The target is a bacterial DUF4440 domain-containing protein.

Target sequence: MSTKHHTEKLNPDLDPGLLKAHKAYEAAINSNDTEQVMAMYDKDAEILQPDGPIVTGLDNIRQWVADYFGAYHTHWTKIPTKNFVFGDFGFDEGIDTAVDTPRDGGKPIHWDCKGILVYKRQENGEWRIFRDIWNNTTPPKEGD

Starting antibody Fv, with heavy and light chains each numbered sequentially: VH: EVQLQQSGPELVKPGASVKISCKASGYINKFEIDNWMKQSPEKSLEWIGEIHLYYGRRTDNQKFKAKATLTVDKSSSTAYMQLKSLTSEDSAVYYCARGSPRYWGQGTSVTVSS VL: DIVLTQSPASLAVSLGQRATISCRASESLIYEGLTLLQWYQQKPGQPPKVLIYAGSKLASGVPARFSGSGSGTDFSLNIHPVEEDDIAMYFCQQLKSDPQTFGGGTKLEIK

All structures and outcomes here are computed, and none has been confirmed by experiment.

## Design 1: heavy 31

The swap is F to Y at heavy position 31, in CDR-H1, where phenylalanine rests against target W64, D67, Y68 and Y72. With only this difference from the starting design, would binding stay the same?

Prediction: No, it would weaken. Tyrosine hydrogen-bonds to target W64 but loses Y72, and heavy K30 loses its salt bridge to target D67. The added hydroxyl may shift the ring within this aromatic cluster. The starting design remains the current lead.

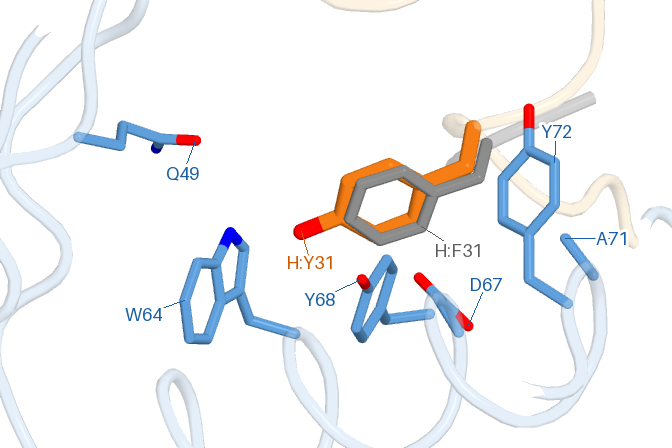
Heavy F to Y at position 31 near target W64, D67, Y68 and Y72, with the old side chain gray, the new one orange and target residues blue. These views use one predicted model apiece and draw its polar contacts as dashes; the text counts only contacts that most of the models share.

## Design 2: heavy 31

The same ring now gives way to a small branched side chain, F to V at heavy position 31. Where does this design land relative to the current lead?

Prediction: Far below it. No reliable bound arrangement emerges. Valine is hydrophobic, but probably too short to span the target's aromatic residues.

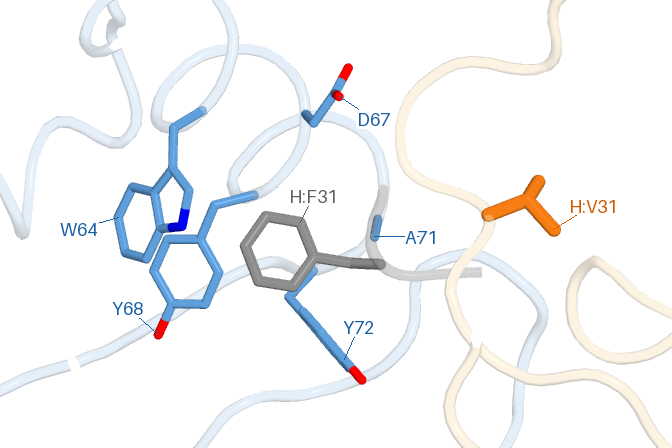
Heavy F to V at position 31, overlaid on the earlier pose near target W64, Y68 and Y72.

## Design 3: heavy 27 and 55

The heavy chain takes Y to F at position 27 and Y to L at position 55. Heavy Y27 hydrogen-bonds to target Q63 and D67, while heavy Y55, in CDR-H2, hydrogen-bonds to target Q49 and lies against Q49, D51 and G52. Could this pair boost binding?

Prediction: No, it likely reduces binding. Phenylalanine only grazes target D67, and leucine keeps just D51. Both tyrosines' hydrogen bonds disappear, so either swap could be responsible.

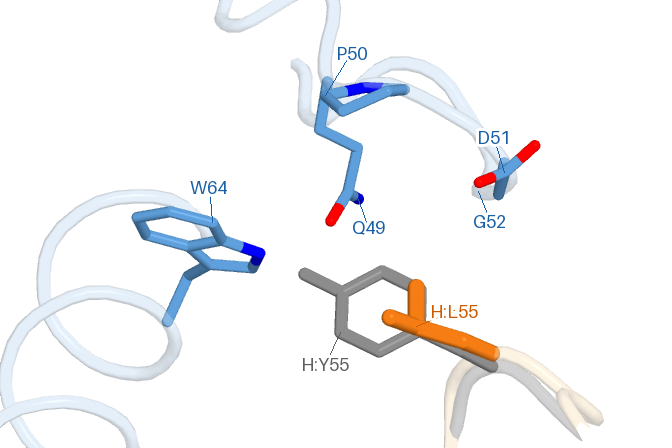
Heavy Y to L at position 55 near target Q49, D51 and G52.

## Design 4: heavy 27

The tyrosine bonded to target Q63 and D67 now changes alone, Y to H at heavy position 27. Does this design lose affinity?

Prediction: No, affinity is about the same, and the current lead stays. Histidine makes no lasting target contact, so the tyrosine's hydrogen bonds appear dispensable. That points toward heavy 55 as the costlier swap in design 3, without proving it.

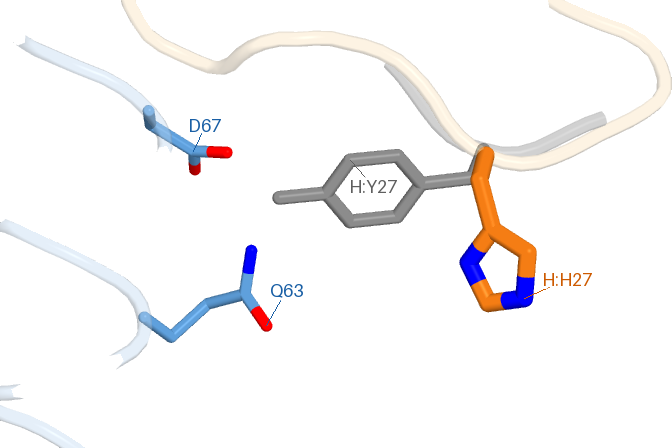
Heavy Y to H at position 27 near target Q63 and D67.

## Design 5: heavy 55 and light 96

Y to F at heavy position 55 removes the hydroxyl from the ring beside target Q49. It comes with K to F at light position 96, in CDR-L3, whose backbone hydrogen-bonds to target K107. Would binding remain unchanged?

Prediction: No, it would drop sharply. The model cannot place the binder with confidence. The missing hydroxyl or the bulky new light-chain ring could explain this.

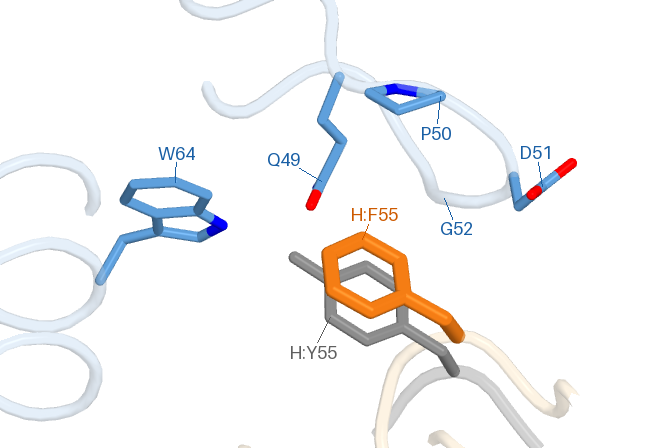
Heavy Y to F at position 55 near target Q49, D51 and G52.

## Design 6: heavy 30 and 102

The heavy swaps are K to D at position 30 and R to Q at position 102, in CDR-H3. The lysine forms a salt bridge and a backbone hydrogen bond with target D67, while the arginine just brushes target D104. How does this design compare with the current lead?

Prediction: It falls below. Glutamine settles against target D104, but aspartate hardly reaches D67. Both swaps remove positive charge near a target acid, and the first adds negative charge, so electrostatics is a plausible cause.

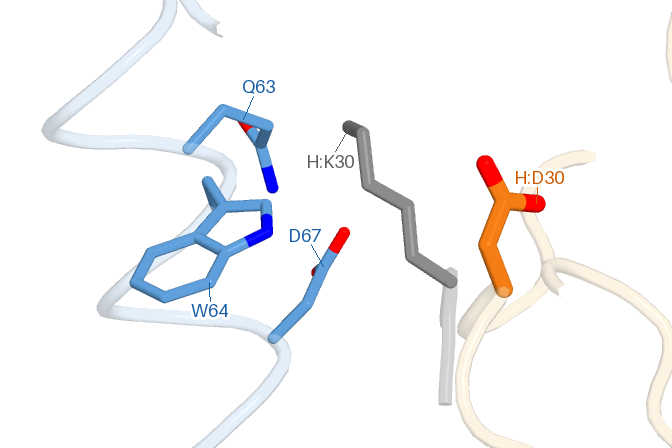
Heavy K to D at position 30 near target Q63, W64 and D67.

## Design 7: heavy 31 and 54

F to N at heavy position 31 replaces the ring in the target's aromatic cluster. Y to R at heavy position 54 replaces one that hydrogen-bonds to target Q49 and touches Q49, P53 and W64. Could these swaps strengthen binding?

Prediction: No, they likely weaken it greatly. Asparagine holds only target Y72, through packing and a backbone hydrogen bond, and arginine keeps only a bond to Q49. Neither packs against target W64, so lost aromatic contact is a likely reason.

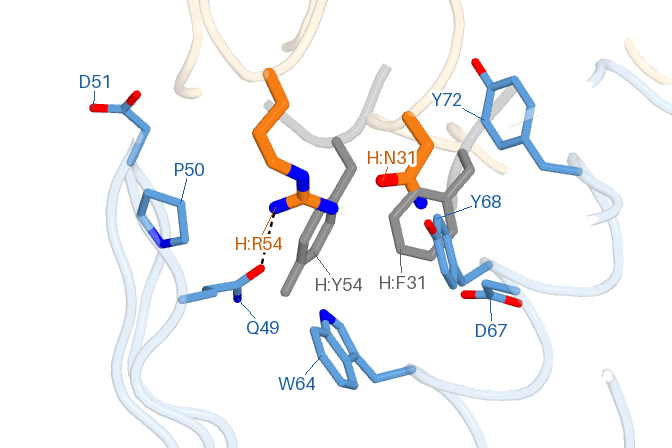
Heavy F to N at position 31 and Y to R at position 54 near target Q49, W64, Y68 and Y72.

## Design 8: heavy 29 and light 98

This design pairs N to D at heavy position 29 with D to G at light position 98. The asparagine leans on target D67 and hydrogen-bonds to its backbone, while the light-chain aspartate sits near the like-charged target E142. Is any affinity lost?

Prediction: Yes, affinity falls. Glycine leaves target E142 alone, but the new aspartate puts negative charge beside target D67 and loses the hydrogen bond. That cost may outweigh any relief on the light chain.

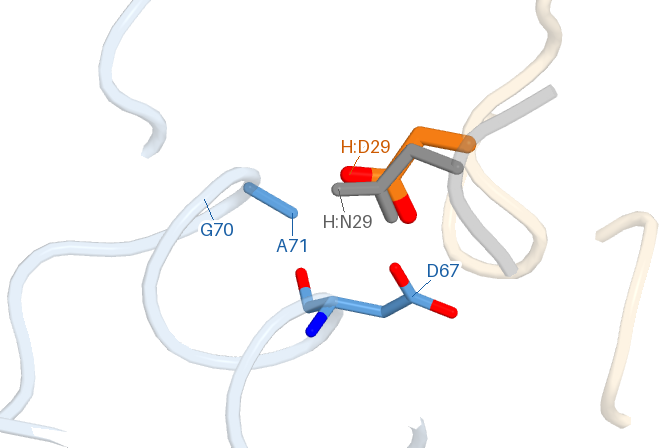
Heavy N to D at position 29 near target D67, G70 and A71.

## Design 9: heavy 31 and light 95

F to G at heavy position 31 removes the side chain facing target W64, Y68 and Y72. L to M at light position 95 changes a residue that skims target G105 and K107. Would binding hold steady?

Prediction: No, it would fall steeply. No trustworthy complex is modelled. Given design 2, the missing ring is the likelier cause, although methionine is not tested alone.

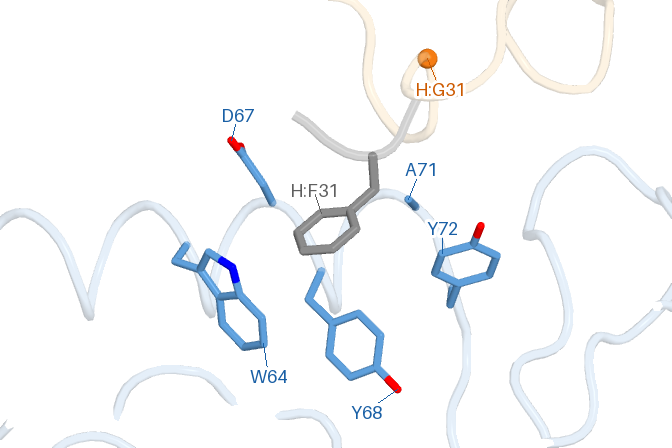
Heavy F to G at position 31, overlaid on the earlier pose near target W64, Y68 and Y72.

## Design 10: heavy 56

The swap is G to N at heavy position 56, a CDR-H2 glycine with no stable target contact. Where does this design land against the current lead?

Prediction: Above it, and it becomes the current lead. Asparagine lies against target D51, where an amide can offer hydrogen bonds. Heavy F31 adds a backbone bond to target Y72, heavy Y54 reaches target W111, and heavy Y55 reaches target Y72. Meanwhile, heavy K30 loses its salt bridge and heavy Y54 its bond to target Q49. The gain may come from the loops reseating as well as from the new contact.

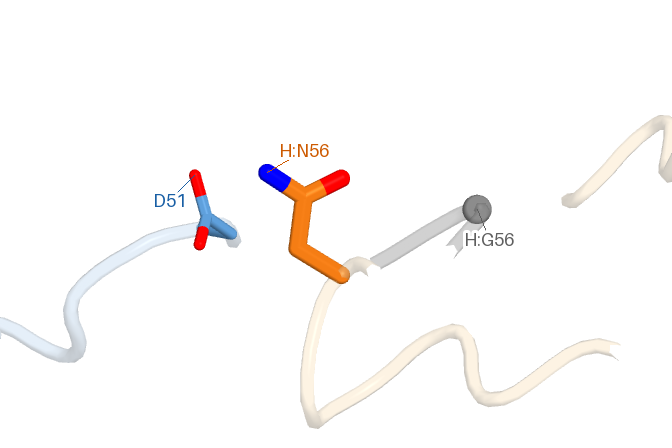
Heavy G to N at position 56 beside target D51, with the old binder overlaid on the new pose.

## Design 11: heavy 54 and 58

With heavy N56 in place, the heavy chain takes Y to T at position 54 and R to L at position 58. The tyrosine rests on target W64 and W111, and the arginine has no regular partner on the target. Could this pair boost binding?

Prediction: Yes, it likely does, and both swaps join the current lead. Threonine only brushes target Q49, D51 and G52, and leucine skims target K141, E142 and G143. Heavy Y55 leaves target Y72 and D100 to hydrogen-bond with Q49 and press against Q49 and P50. A smaller neighbor may give it room, but neither swap can be credited alone.

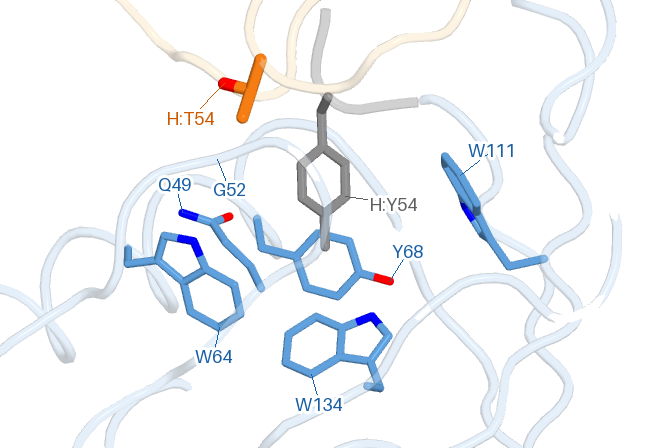
Heavy Y to T at position 54 near target Q49, G52, W64 and W111.

## Design 12: heavy 29 and light 34

N to H at heavy position 29 changes the residue bonded to the backbone of target D67. L to T at light position 34, in CDR-L1, changes one resting on target P108. Does this design lose affinity?

Prediction: Yes, a great deal. Histidine touches target D67 and A71 without the hydrogen bond, threonine loses P108, and heavy N56 lets go of target D51. Losses on both chains probably add up.

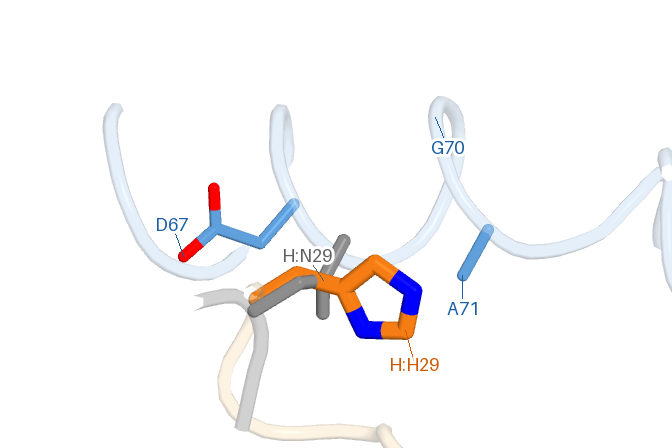
Heavy N to H at position 29 near target D67, G70 and A71.

## Design 13: heavy 29

The asparagine at target D67 now changes alone, N to A at heavy position 29. Would binding stay the same?

Prediction: No, it would weaken drastically. The model finds no dependable docking arrangement. Aspartate, histidine and alanine all lack asparagine's amide, whose hydrogen bond to the target backbone likely steadies CDR-H1.

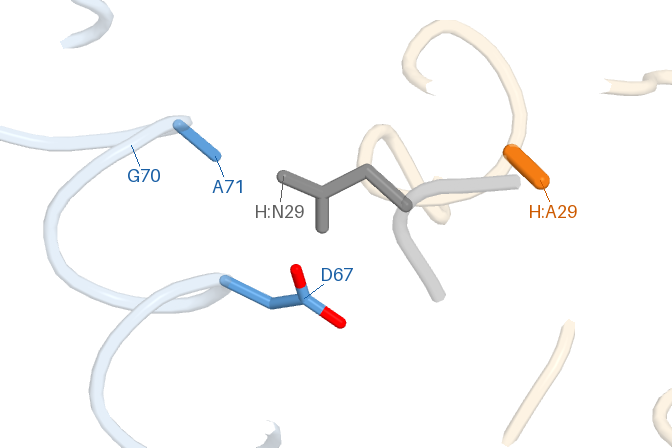
Heavy N to A at position 29, overlaid on the earlier pose near target D67, G70 and A71.

## Design 14: light 53

The swap is Y to L at light position 53, a framework residue lying against target D104 and G105. Where does this design rank beside the current lead?

Prediction: Far below it. Leucine keeps target D104 but loses G105. Heavy S100 and N56 also lose hydrogen bonds to target D104 and D51, respectively. The flat ring may brace this target loop in a way leucine cannot.

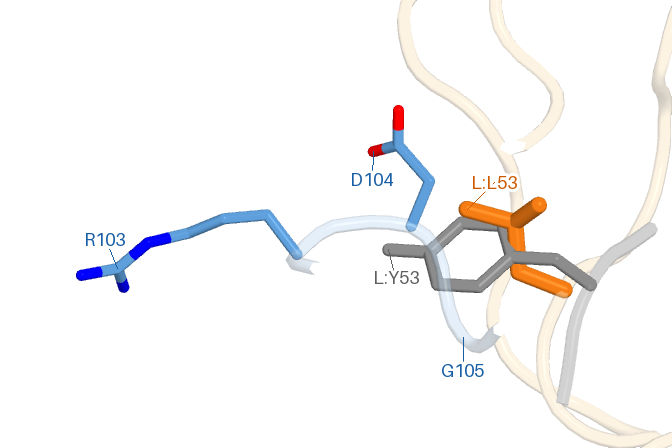
Light Y to L at position 53 near target R103, D104 and G105.

## Design 15: heavy 31

F to Y at heavy position 31 returns on the current lead, where phenylalanine touches target W64, D67, Y68 and Y72 and bonds to Y72 through its backbone. Could the swap boost binding here?

Prediction: No, it likely reduces binding severely, and no convincing complex emerges. The hydroxyl again seems to fit poorly, though the contacts do not explain why the penalty exceeds that in design 1.

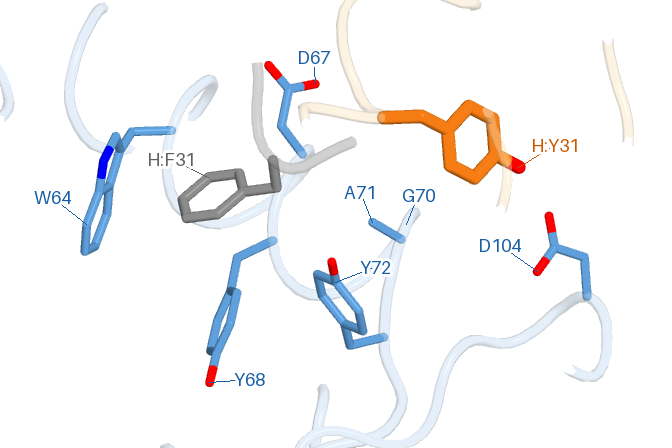
Heavy F to Y at position 31, overlaid on the earlier pose near target W64, D67, Y68 and Y72.

## Design 16: heavy 54 and 100

The heavy swaps are T to S at position 54 and S to K at position 100, in CDR-H3. The threonine grazes target Q49, D51 and G52, while the serine hydrogen-bonds to target D104 through both side chain and backbone. Does affinity suffer?

Prediction: Yes, it declines. The new serine only skims target D51, and heavy Y55 loses target Q49 and P50. Lysine touches target R103 and D104 without the hydrogen bonds, and R103 may repel it. Either swap could contribute.

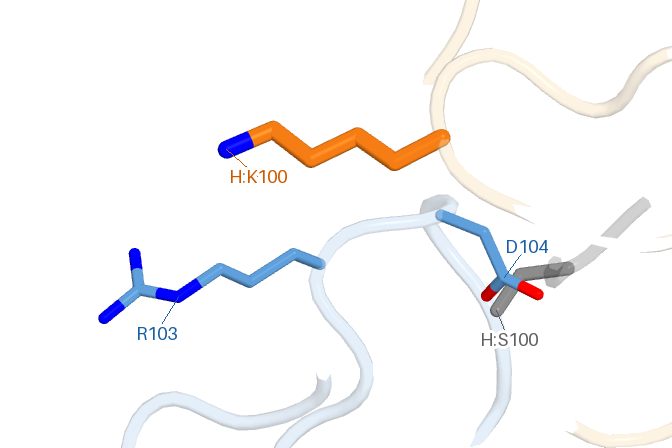
Heavy S to K at position 100 near target R103 and D104, with the old binder overlaid on the new pose.

## What the target favors

Design 11 is the best overall, with a confidently modelled interface and predicted binding far stronger than at the start. It carries three heavy swaps: Y to T at position 54, G to N at position 56 and R to L at position 58.

Final sequence: VH: EVQLQQSGPELVKPGASVKISCKASGYINKFEIDNWMKQSPEKSLEWIGEIHLTYNRLTDNQKFKAKATLTVDKSSSTAYMQLKSLTSEDSAVYYCARGSPRYWGQGTSVTVSS VL: DIVLTQSPASLAVSLGQRATISCRASESLIYEGLTLLQWYQQKPGQPPKVLIYAGSKLASGVPARFSGSGSGTDFSLNIHPVEEDDIAMYFCQQLKSDPQTFGGGTKLEIK

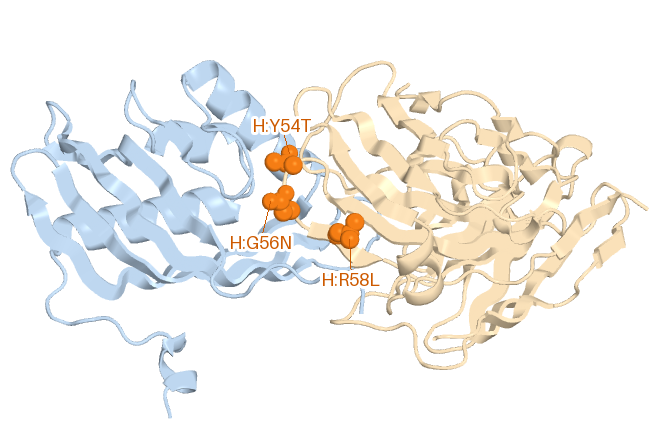
The final complex, with the target pale blue, the binder pale orange and the changed side chains as orange spheres.

The predictions favor phenylalanine at heavy 31 against target W64, Y68 and Y72, and asparagine at heavy 29 for the backbone of target D67. In CDR-H2, they favor asparagine at heavy 56 for target D51 and tyrosine at heavy 55 for Q49, P50 and W111, with threonine at 54 and leucine at 58 supported only as a pair. Around target D104 and G105, they favor the ring of light Y53 and, less certainly, a small hydrogen-bonding serine at heavy 100. Heavy 27 tolerates histidine.

The predictions argue most clearly against shrinking heavy 31 or adding a hydroxyl to it, removing the amide at heavy 29, and putting leucine at light 53. Paired swaps also suggest avoiding negative charge beside target D67, positive charge beside target R103, and a shorter side chain at light 34, where leucine meets target P108.